# An antibody Fv against a phage tail assembly chaperone

The target was a tail assembly chaperone from an unclassified Caudoviricetes phage, possibly a single domain of it: MAKTFATFELADGTVHTDVRITLQDKLQHERTARAKNWDIEKEAFRTTAFWAWHAGKREGLHDLTWEQFEETAVDAAVYSPEEDDEEPGSAEGLAQS

The starting binder was an antibody Fv: VH: DVQLKQSGPGLVQPSQSLSITCTVSGFSLTLYGVHWVRQSPGKGLEWLGVIRASGKTSYNAAFISRLTISKDNSKSQVFFKMNSLQANDTGIYYCGRESHSSAILYWGQGTSVTVSS VL: DIQMTQTTSSLSASLGDRVTISCRASQDIGGYLNWYQQKPDGTVKLLIYYAKNLASGVPSRFSGSGSGTDYSLTISNLEQEDIATYFCQQSFGSRATFGGGTKLEIK

The two are predicted to dock like this:
């Protein structure tokens, strides 16, 4: 299974890269979405932001509430790079400038 | 079959250091944080610190000057070292694996530590 | 740091009673509130995580409630095995903290 990571930027300009997202983060998203009555099928950006926020919180990278992160964070992205047994560091197949 | 097994001395002289090794099985230290908690006689639970999957640590402010938590992922071991023990550090020390919502679901058996006064 | 207060340090109740234990946080912790049971022999067990979710293997007579700064643990139909000390703990901040505990006794 491909590993999933987040990168996010906080209001003070701090950037946290390659923060591992785990099942615990995804399950917490579902609990919160149910409690807050979120429509997860139509809110892909909120899902991305929540996973990033929760992974960051779990790893002690910030002390923001979800509401503070939602209101103030500059950006968040979630991605699954190549498997570890492949070496992406040379001339890779990724689109580059 | 998540298990946390603790080792270390039970009797410590004043001003000496306490070292406890928490050896884990059934999970990877690269995926889960490990917390340390103690209980003094007649008192409640006191959170001491955590080492996270990434290796990042956070410590109870009252202990930060004398507590170091470290780990060896390949050996599945977490190391707890606290310096300058005094009588009021007597208690039971636990390691525990973080789970859902950062709760501590799996606990080690505890290490009973006595500091002679 | 976030302070957790359990104002009742001990509580006596009869078998079969409904018991409620309160916990208050010094700031909004967003539901990141967990409950633990410590038996007289020192054994500690997670009961409730994220305010309201029952941990695996915990009897359904335990339930959690609350939000923001105010949280409660409820035990319905108190049983002999429920003699223990109950601790709340916030897992919101990078530094966790426990409440002072509430010792439950059967009279």
């Amino acid at each position: 299974m491909a590993k999933t990571f987040a990168t996010f930027e906080l209001a003070d300009g701090t950037v946290h890269t390659d923060v591992r997202i785990t099942l615990q983060d995804k399950l917490q998203h579902e609990r919160t979405a149910r409690a807050k009555n979120w429509d997860i099928e139509k809110e892909a950006f909120r899902t991305t932001a929540f996973w990033a926020w929760h992974a960051g919180k779990r790893e002690g990278l910030h002390d923001l509430t979800w509401e503070q992160f939602e209101e103030t964070a500059v950006d968040a992205a979630v991605y699954s790079p190549e498997e570890d047994d492949e070496e992406p560091g040379s001339a890779e197949g990724l689109a580059q400038s | 079959d998540v298990q946390l097994k603790q080792s270390g001395p039970g009797l410590v002289q004043p001003s000496q250091s306490l070292s406890i090794t928490c050896t884990v099985s059934g999970f990877s230290l690269t995926l889960y944080g490990v917390h340390w908690v103690r209980q003094s006689p007649g008192k409640g639970l006191e959170w001491l610190g955590v080492i996270r999957a990434s290796g990042k640590t956070s410590y109870n402010a009252a202990f930060i000057s004398r507590l170091t938590i470290s780990k060896d992922n390949s050996k599945s071991q977490v190391f707890f070292k606290m310096n300058s023990l005094q009588a009021n550090d007597t208690g039971i020390y636990y390691c525990g694996r973080e789970s859902h919502s950062s709760a501590i679901l799996y606990w080690g058996q505890g290490t009973s530590v006595t500091v002679s006064s | 740091d976030i302070q957790m207060t359990q104002t009742t340090s001990s509580l006596s109740a009869s078998l079969g009673d409904r018991v409620t234990i309160s916990c208050r946080a010094s700031q909004d912790i967003g539901g990141y509130l967990n409950w633990y049971q410590q038996k007289p022999d020192g054994t500690v067990k997670l009961l409730i995580y994220y305010a309201k979710n029952l941990a695996s293997g915990v009897p359904s007579r335990f339930s959690g409630s609350g939000s923001g700064t105010d949280y409660s643990l409820t035990i319905s139909n108190l049983e002999q095995e429920d003699i223990a000390t109950y601790f709340c703990q916030q897992s919101f901040g990078s530094r966790a903290t426990f409440g002072g505990g509430t010792k439950l006794e059967i009279k």

Binder residues are labelled HC (heavy chain) or LC (light chain) and numbered sequentially along each chain; residues without a label belong to the target. Nothing was measured: every structure and outcome here is a computed prediction.

The site spanned helical surface around Q28, R31, T32, W53, H54 and K57, and continued into the loop from G60 to T65. At the start, LC Y32, LC Y49 and LC Y50 lay against the helices, and HC S101 hydrogen-bonded to Q28. CDR-H2 met the stretch from R58 to G60, while CDR-L3 reached K57, D63 and T65.

## LC Y32→L and LC Y50→F

Adding LC Y32→L and LC Y50→F was predicted to make binding much weaker. LC Y32, in CDR-L1, had rested against Q28, W53, H54 and K57. LC Y50, in CDR-L2, had covered Q28 and R31 and hydrogen-bonded to T32. The mutant could not be docked reliably. It lacked a ring at one position and hydroxyls at both, and either replacement could have been responsible.

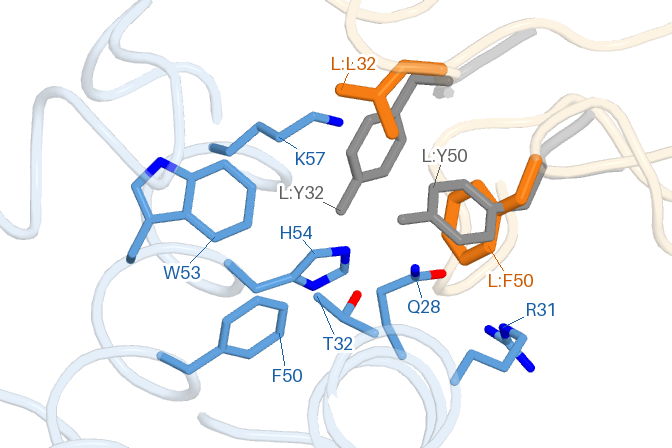
LC Y32→L and LC Y50→F laid onto the earlier pose near Q28, R31, T32, W53, H54 and K57, with old side chains gray, new ones orange and target residues blue. Only one of the repeated predictions is pictured each time, with dashes for its possible hydrogen bonds; only those that persist from model to model count as bonds in the text.

## LC Y50→N

For predicted binding, LC Y50→N was severely detrimental, and no trustworthy pose emerged. Asparagine can form hydrogen bonds, but it was probably too short to reach T32 or to cover Q28 and R31 as the ring had.

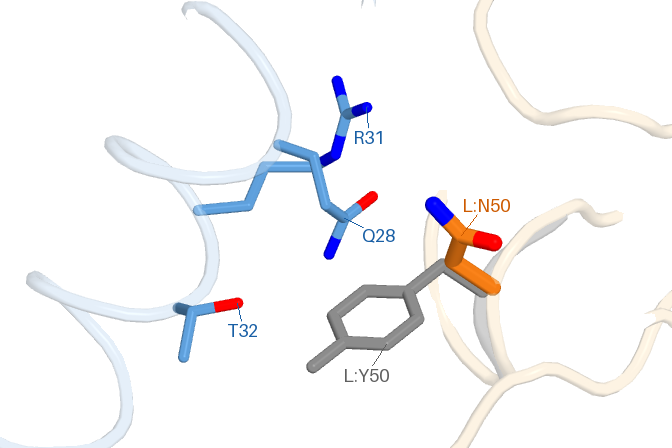
LC Y50→N laid onto the earlier pose beside Q28, R31 and T32.

## HC S102→G

With HC S102→G in CDR-H3, the modelled binder held the target about as before. The serine had only grazed K57, so there was little to lose. Glycine made no lasting contact, though neighbouring HC S101 gained a hydrogen bond to R31. The starting design was kept.

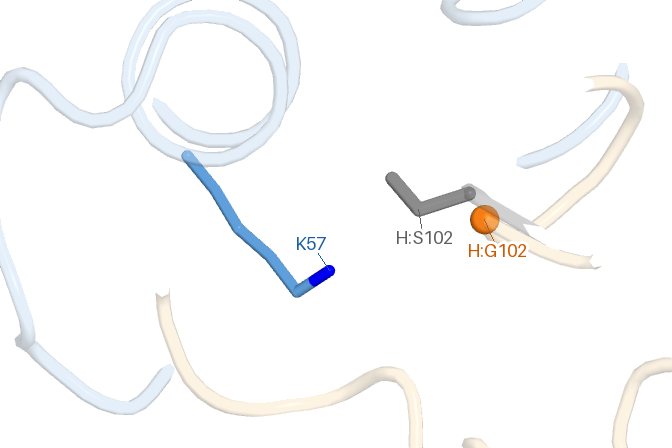
HC S102→G beside K57.

## LC G30→D

Adding LC G30→D to CDR-L1 was expected to tighten binding. Glycine had made no consistent contact, whereas aspartate formed a salt bridge with K36, which apparently outweighed the nearby negative charge of E67. HC H100 also gained hydrogen bonding to Q24. This mutant became the best design so far.

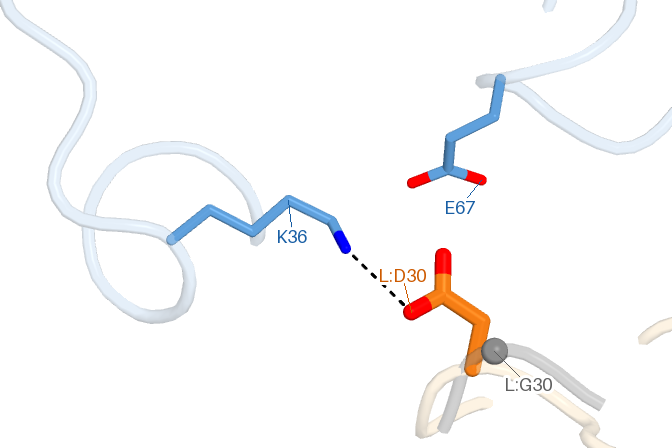
LC G30→D with K36 and E67.

## LC Y49→F and LC F92→Q

As far as computed binding went, LC Y49→F with LC F92→Q was beneficial. At framework position LC 49, phenylalanine sat against R31 as tyrosine had. In CDR-L3, glutamine kept the old contact with T65 and added a hydrogen bond to the L64 backbone, a natural partner for an amide. HC H100 picked up packing and a hydrogen bond with R31, while HC R52 left G60. Neither replacement was tested alone, so the credit could not be divided. Both were carried forward.

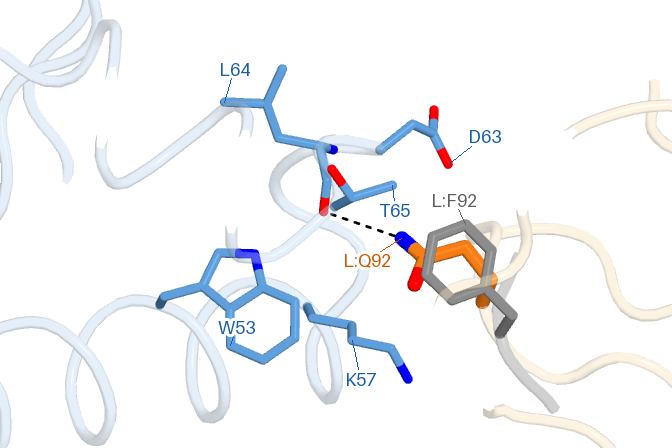
LC F92→Q among K57, D63, L64 and T65.

## HC S99→G and LC D28→P

Once HC S99→G and LC D28→P were introduced, predicted binding stayed about the same. HC 99 brushed Q24 both before and after. Proline removed a negative charge near E67 but made no steady contact of its own. HC R52 regained G60, and HC H100 lost its hydrogen bond to R31. Neither replacement was kept.

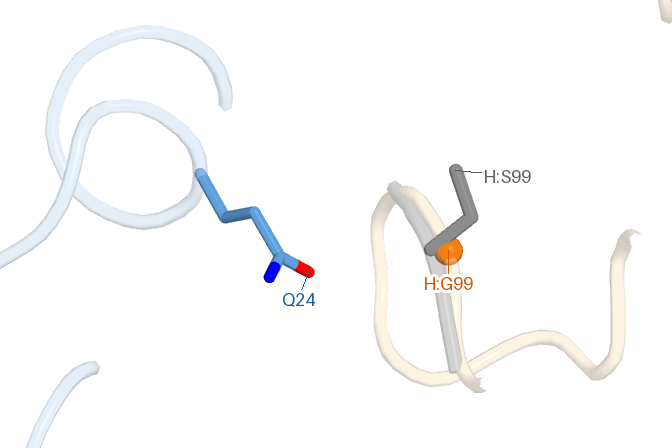
HC S99→G beside Q24.

## LC D30→H and LC S91→D

Adding LC D30→H and LC S91→D was predicted to weaken binding sharply. In the best design so far, LC D30 paired with K36, touched T65 and hydrogen-bonded to the W66 backbone, while LC S91 bonded to K57 through its main chain. The mutant had no dependable pose. Losing the salt bridge was a plausible cause, but so was the new charge at LC 91.

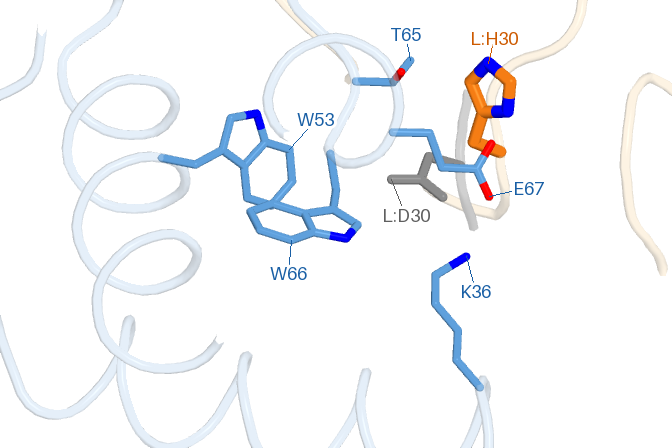
LC D30→H laid onto the earlier pose near K36, T65, W66 and E67.

## LC Q92→D

In terms of modelled binding, LC Q92→D was strongly detrimental. Aspartate formed a salt bridge with K57 but gave up glutamine's contacts with L64 and T65. Packing was also lost between HC K56 and L61, HC H100 and R31, and LC D30 and T65, although HC R52 met G60 and LC S94 met K57. The position seemed to need a larger, neutral side chain that could reach the loop, as both phenylalanine and glutamine had.

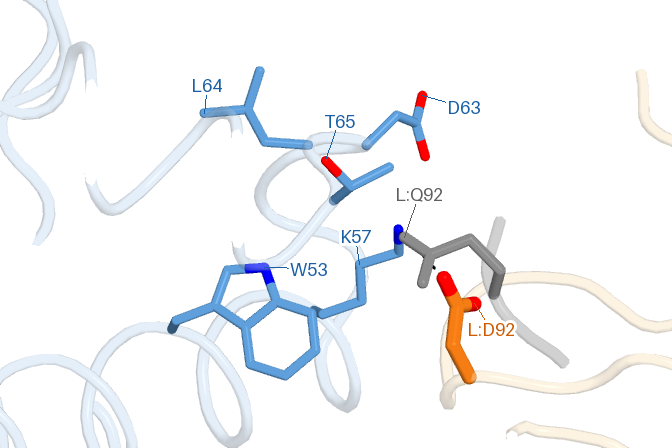
LC Q92→D among K57, D63, L64 and T65.

## LC D30→W

With LC D30→W in place, the binder was expected to hold the target far more loosely, and it could not be placed with confidence. Tryptophan could not pair with K36 as aspartate had. Since glycine had been tolerated here without any salt bridge, bulk was probably part of the problem.

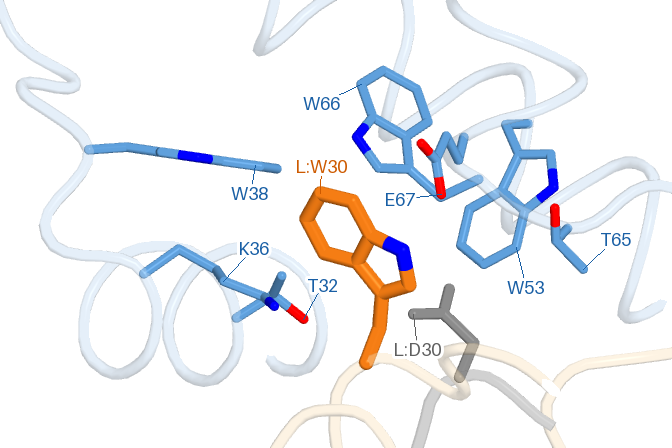
LC D30→W near K36, W53, T65, W66 and E67.

## LC S91→R

Adding LC S91→R made computed binding much weaker. The main-chain hydrogen bond to K57 survived, but the arginine side chain found no target partner. HC S54 lost its backbone bond to E59, HC H100 its bond to R31, and LC D30 its contact with T65, while HC R52 gained a bond to the E59 backbone. These scattered changes suggested that accommodating arginine had shifted the interface.

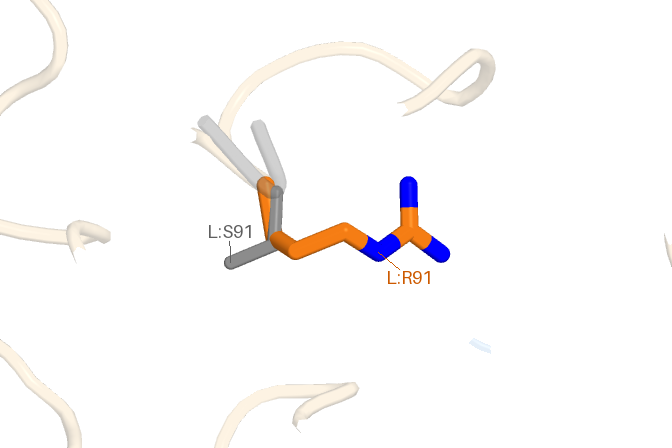
LC S91→R, with no target residue close enough to be drawn.

## LC Y32→E

For predicted binding, LC Y32→E was highly detrimental, leaving no credible pose. Glutamate might in principle have paired with K57, but it probably could not stand in for a broad ring lying against Q28, W53, H54 and K57.

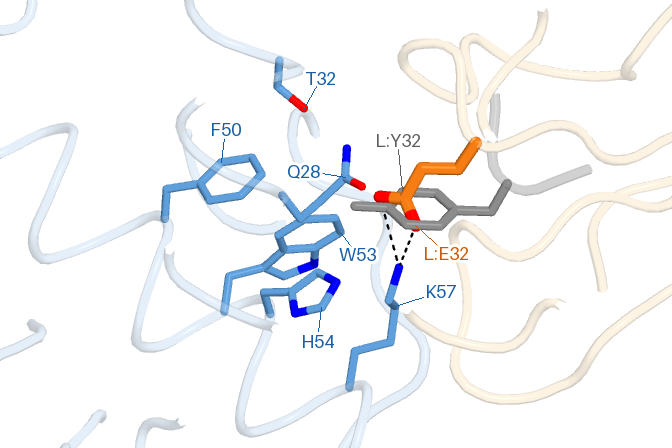
LC Y32→E near Q28, W53, H54 and K57.

## HC S101→H

Once HC S101→H was introduced, the modelled binder held the target more loosely. Serine had by then touched Q28 only lightly, and histidine merely skimmed R31. HC S102 gained a hydrogen bond to Q24, but HC H100 lost its packing and hydrogen bond with R31, and LC D30 left T65. The larger ring may have displaced its neighbour from R31.

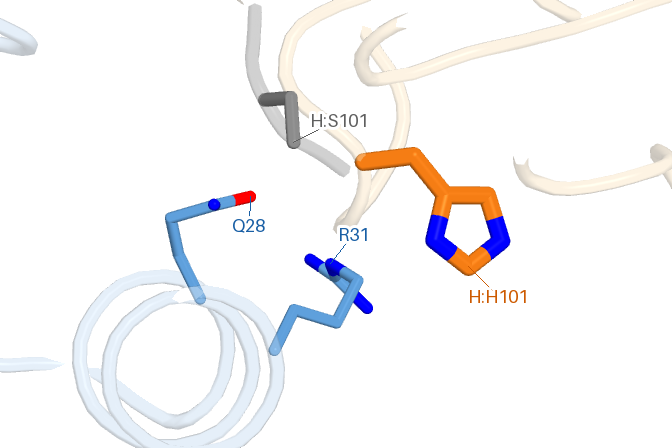
HC S101→H with Q28 and R31.

## HC R52→Y and LC Y32→K

Adding HC R52→Y and LC Y32→K was expected to weaken binding greatly. HC R52, in CDR-H2, had hydrogen-bonded to the R58 backbone and leaned on E59. The mutant yielded no reliable complex. Lysine removed the LC Y32 ring and would have put a positive charge near K57, which may have been enough, so the effect of HC R52→Y remained unknown.

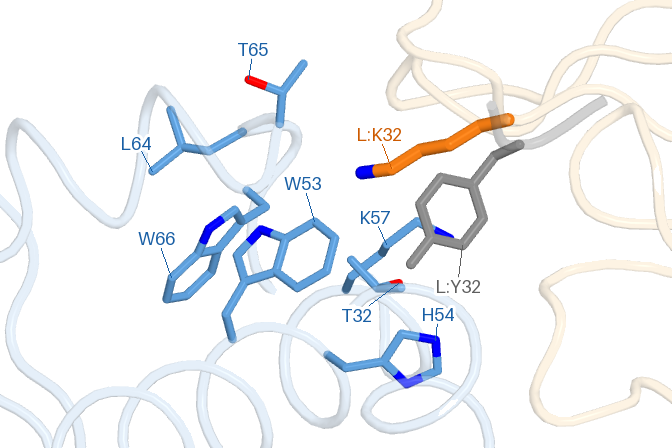
LC Y32→K laid onto the earlier pose near W53, H54 and K57.

## HC S102→Q

As far as predicted binding went, HC S102→Q was beneficial. Where serine had scarcely reached K57, glutamine hydrogen-bonded to it and lay against R58. The extra length probably explained why it helped where glycine had changed little. HC H100 lost its hydrogen bond to R31, but the mutant still became the best design so far.

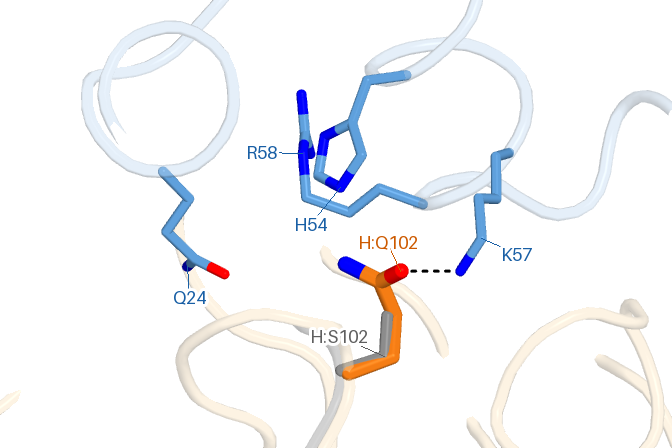
HC S102→Q with Q24, H54, K57 and R58.

## HC S99→H and LC F49→Q

With HC S99→H and LC F49→Q, the binder was predicted to hold the target far more loosely. HC S99 had made only glancing contact with Q24, while LC F49 had lain against R31. No convincing pose was found. Loss of the ring beside the arginine, crowding by histidine, or both could have been the cause.

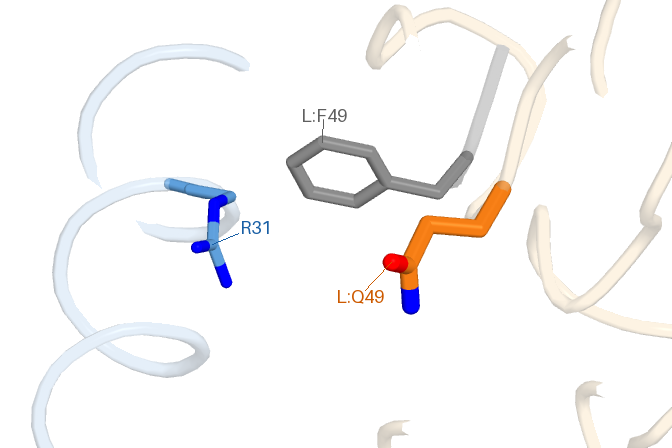
LC F49→Q beside R31.

## What this target wants from a binder

The best design overall carried LC G30→D, LC Y49→F, LC F92→Q and HC S102→Q. It had a confidently modelled interface and was predicted to bind far better than the start: VH: DVQLKQSGPGLVQPSQSLSITCTVSGFSLTLYGVHWVRQSPGKGLEWLGVIRASGKTSYNAAFISRLTISKDNSKSQVFFKMNSLQANDTGIYYCGRESHSQAILYWGQGTSVTVSS VL: DIQMTQTTSSLSASLGDRVTISCRASQDIDGYLNWYQQKPDGTVKLLIFYAKNLASGVPSRFSGSGSGTDYSLTISNLEQEDIATYFCQQSQGSRATFGGGTKLEIK

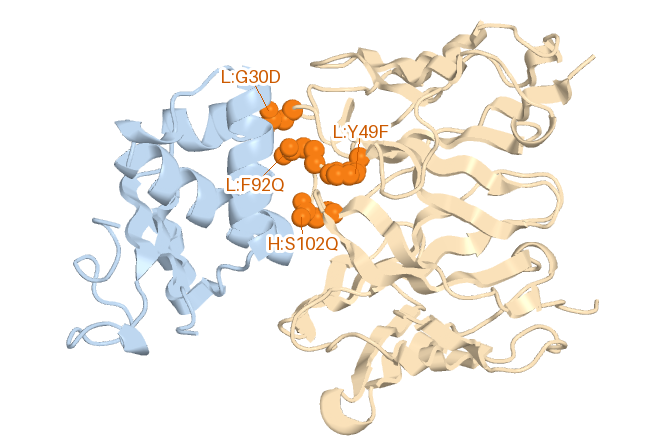
The final complex, with the target pale blue, the binder pale orange and side chains that differ from the start shown as orange spheres.

The predictions favored aromatic rings against the helices: tyrosine at LC 32 over Q28, W53, H54 and K57, and at LC 50 over Q28, R31 and T32. Either tyrosine or phenylalanine served at LC 49, beside R31.

Around these rings, they favored polar side chains of the right reach: aspartate at LC 30 for K36, glutamine at HC 102 for K57 and R58, and probably glutamine at LC 92 for the D63–T65 stretch. HC R52 and HC S54 held R58 and E59, and LC S94 held D63, though none was tested alone.

They disfavored giving up LC Y32 or LC Y50, and placing bulky residues at LC 30, LC 91 or HC 101. Aspartate at LC 92 was also one to avoid, as its salt bridge to K57 did not appear to repay the contacts lost with the loop.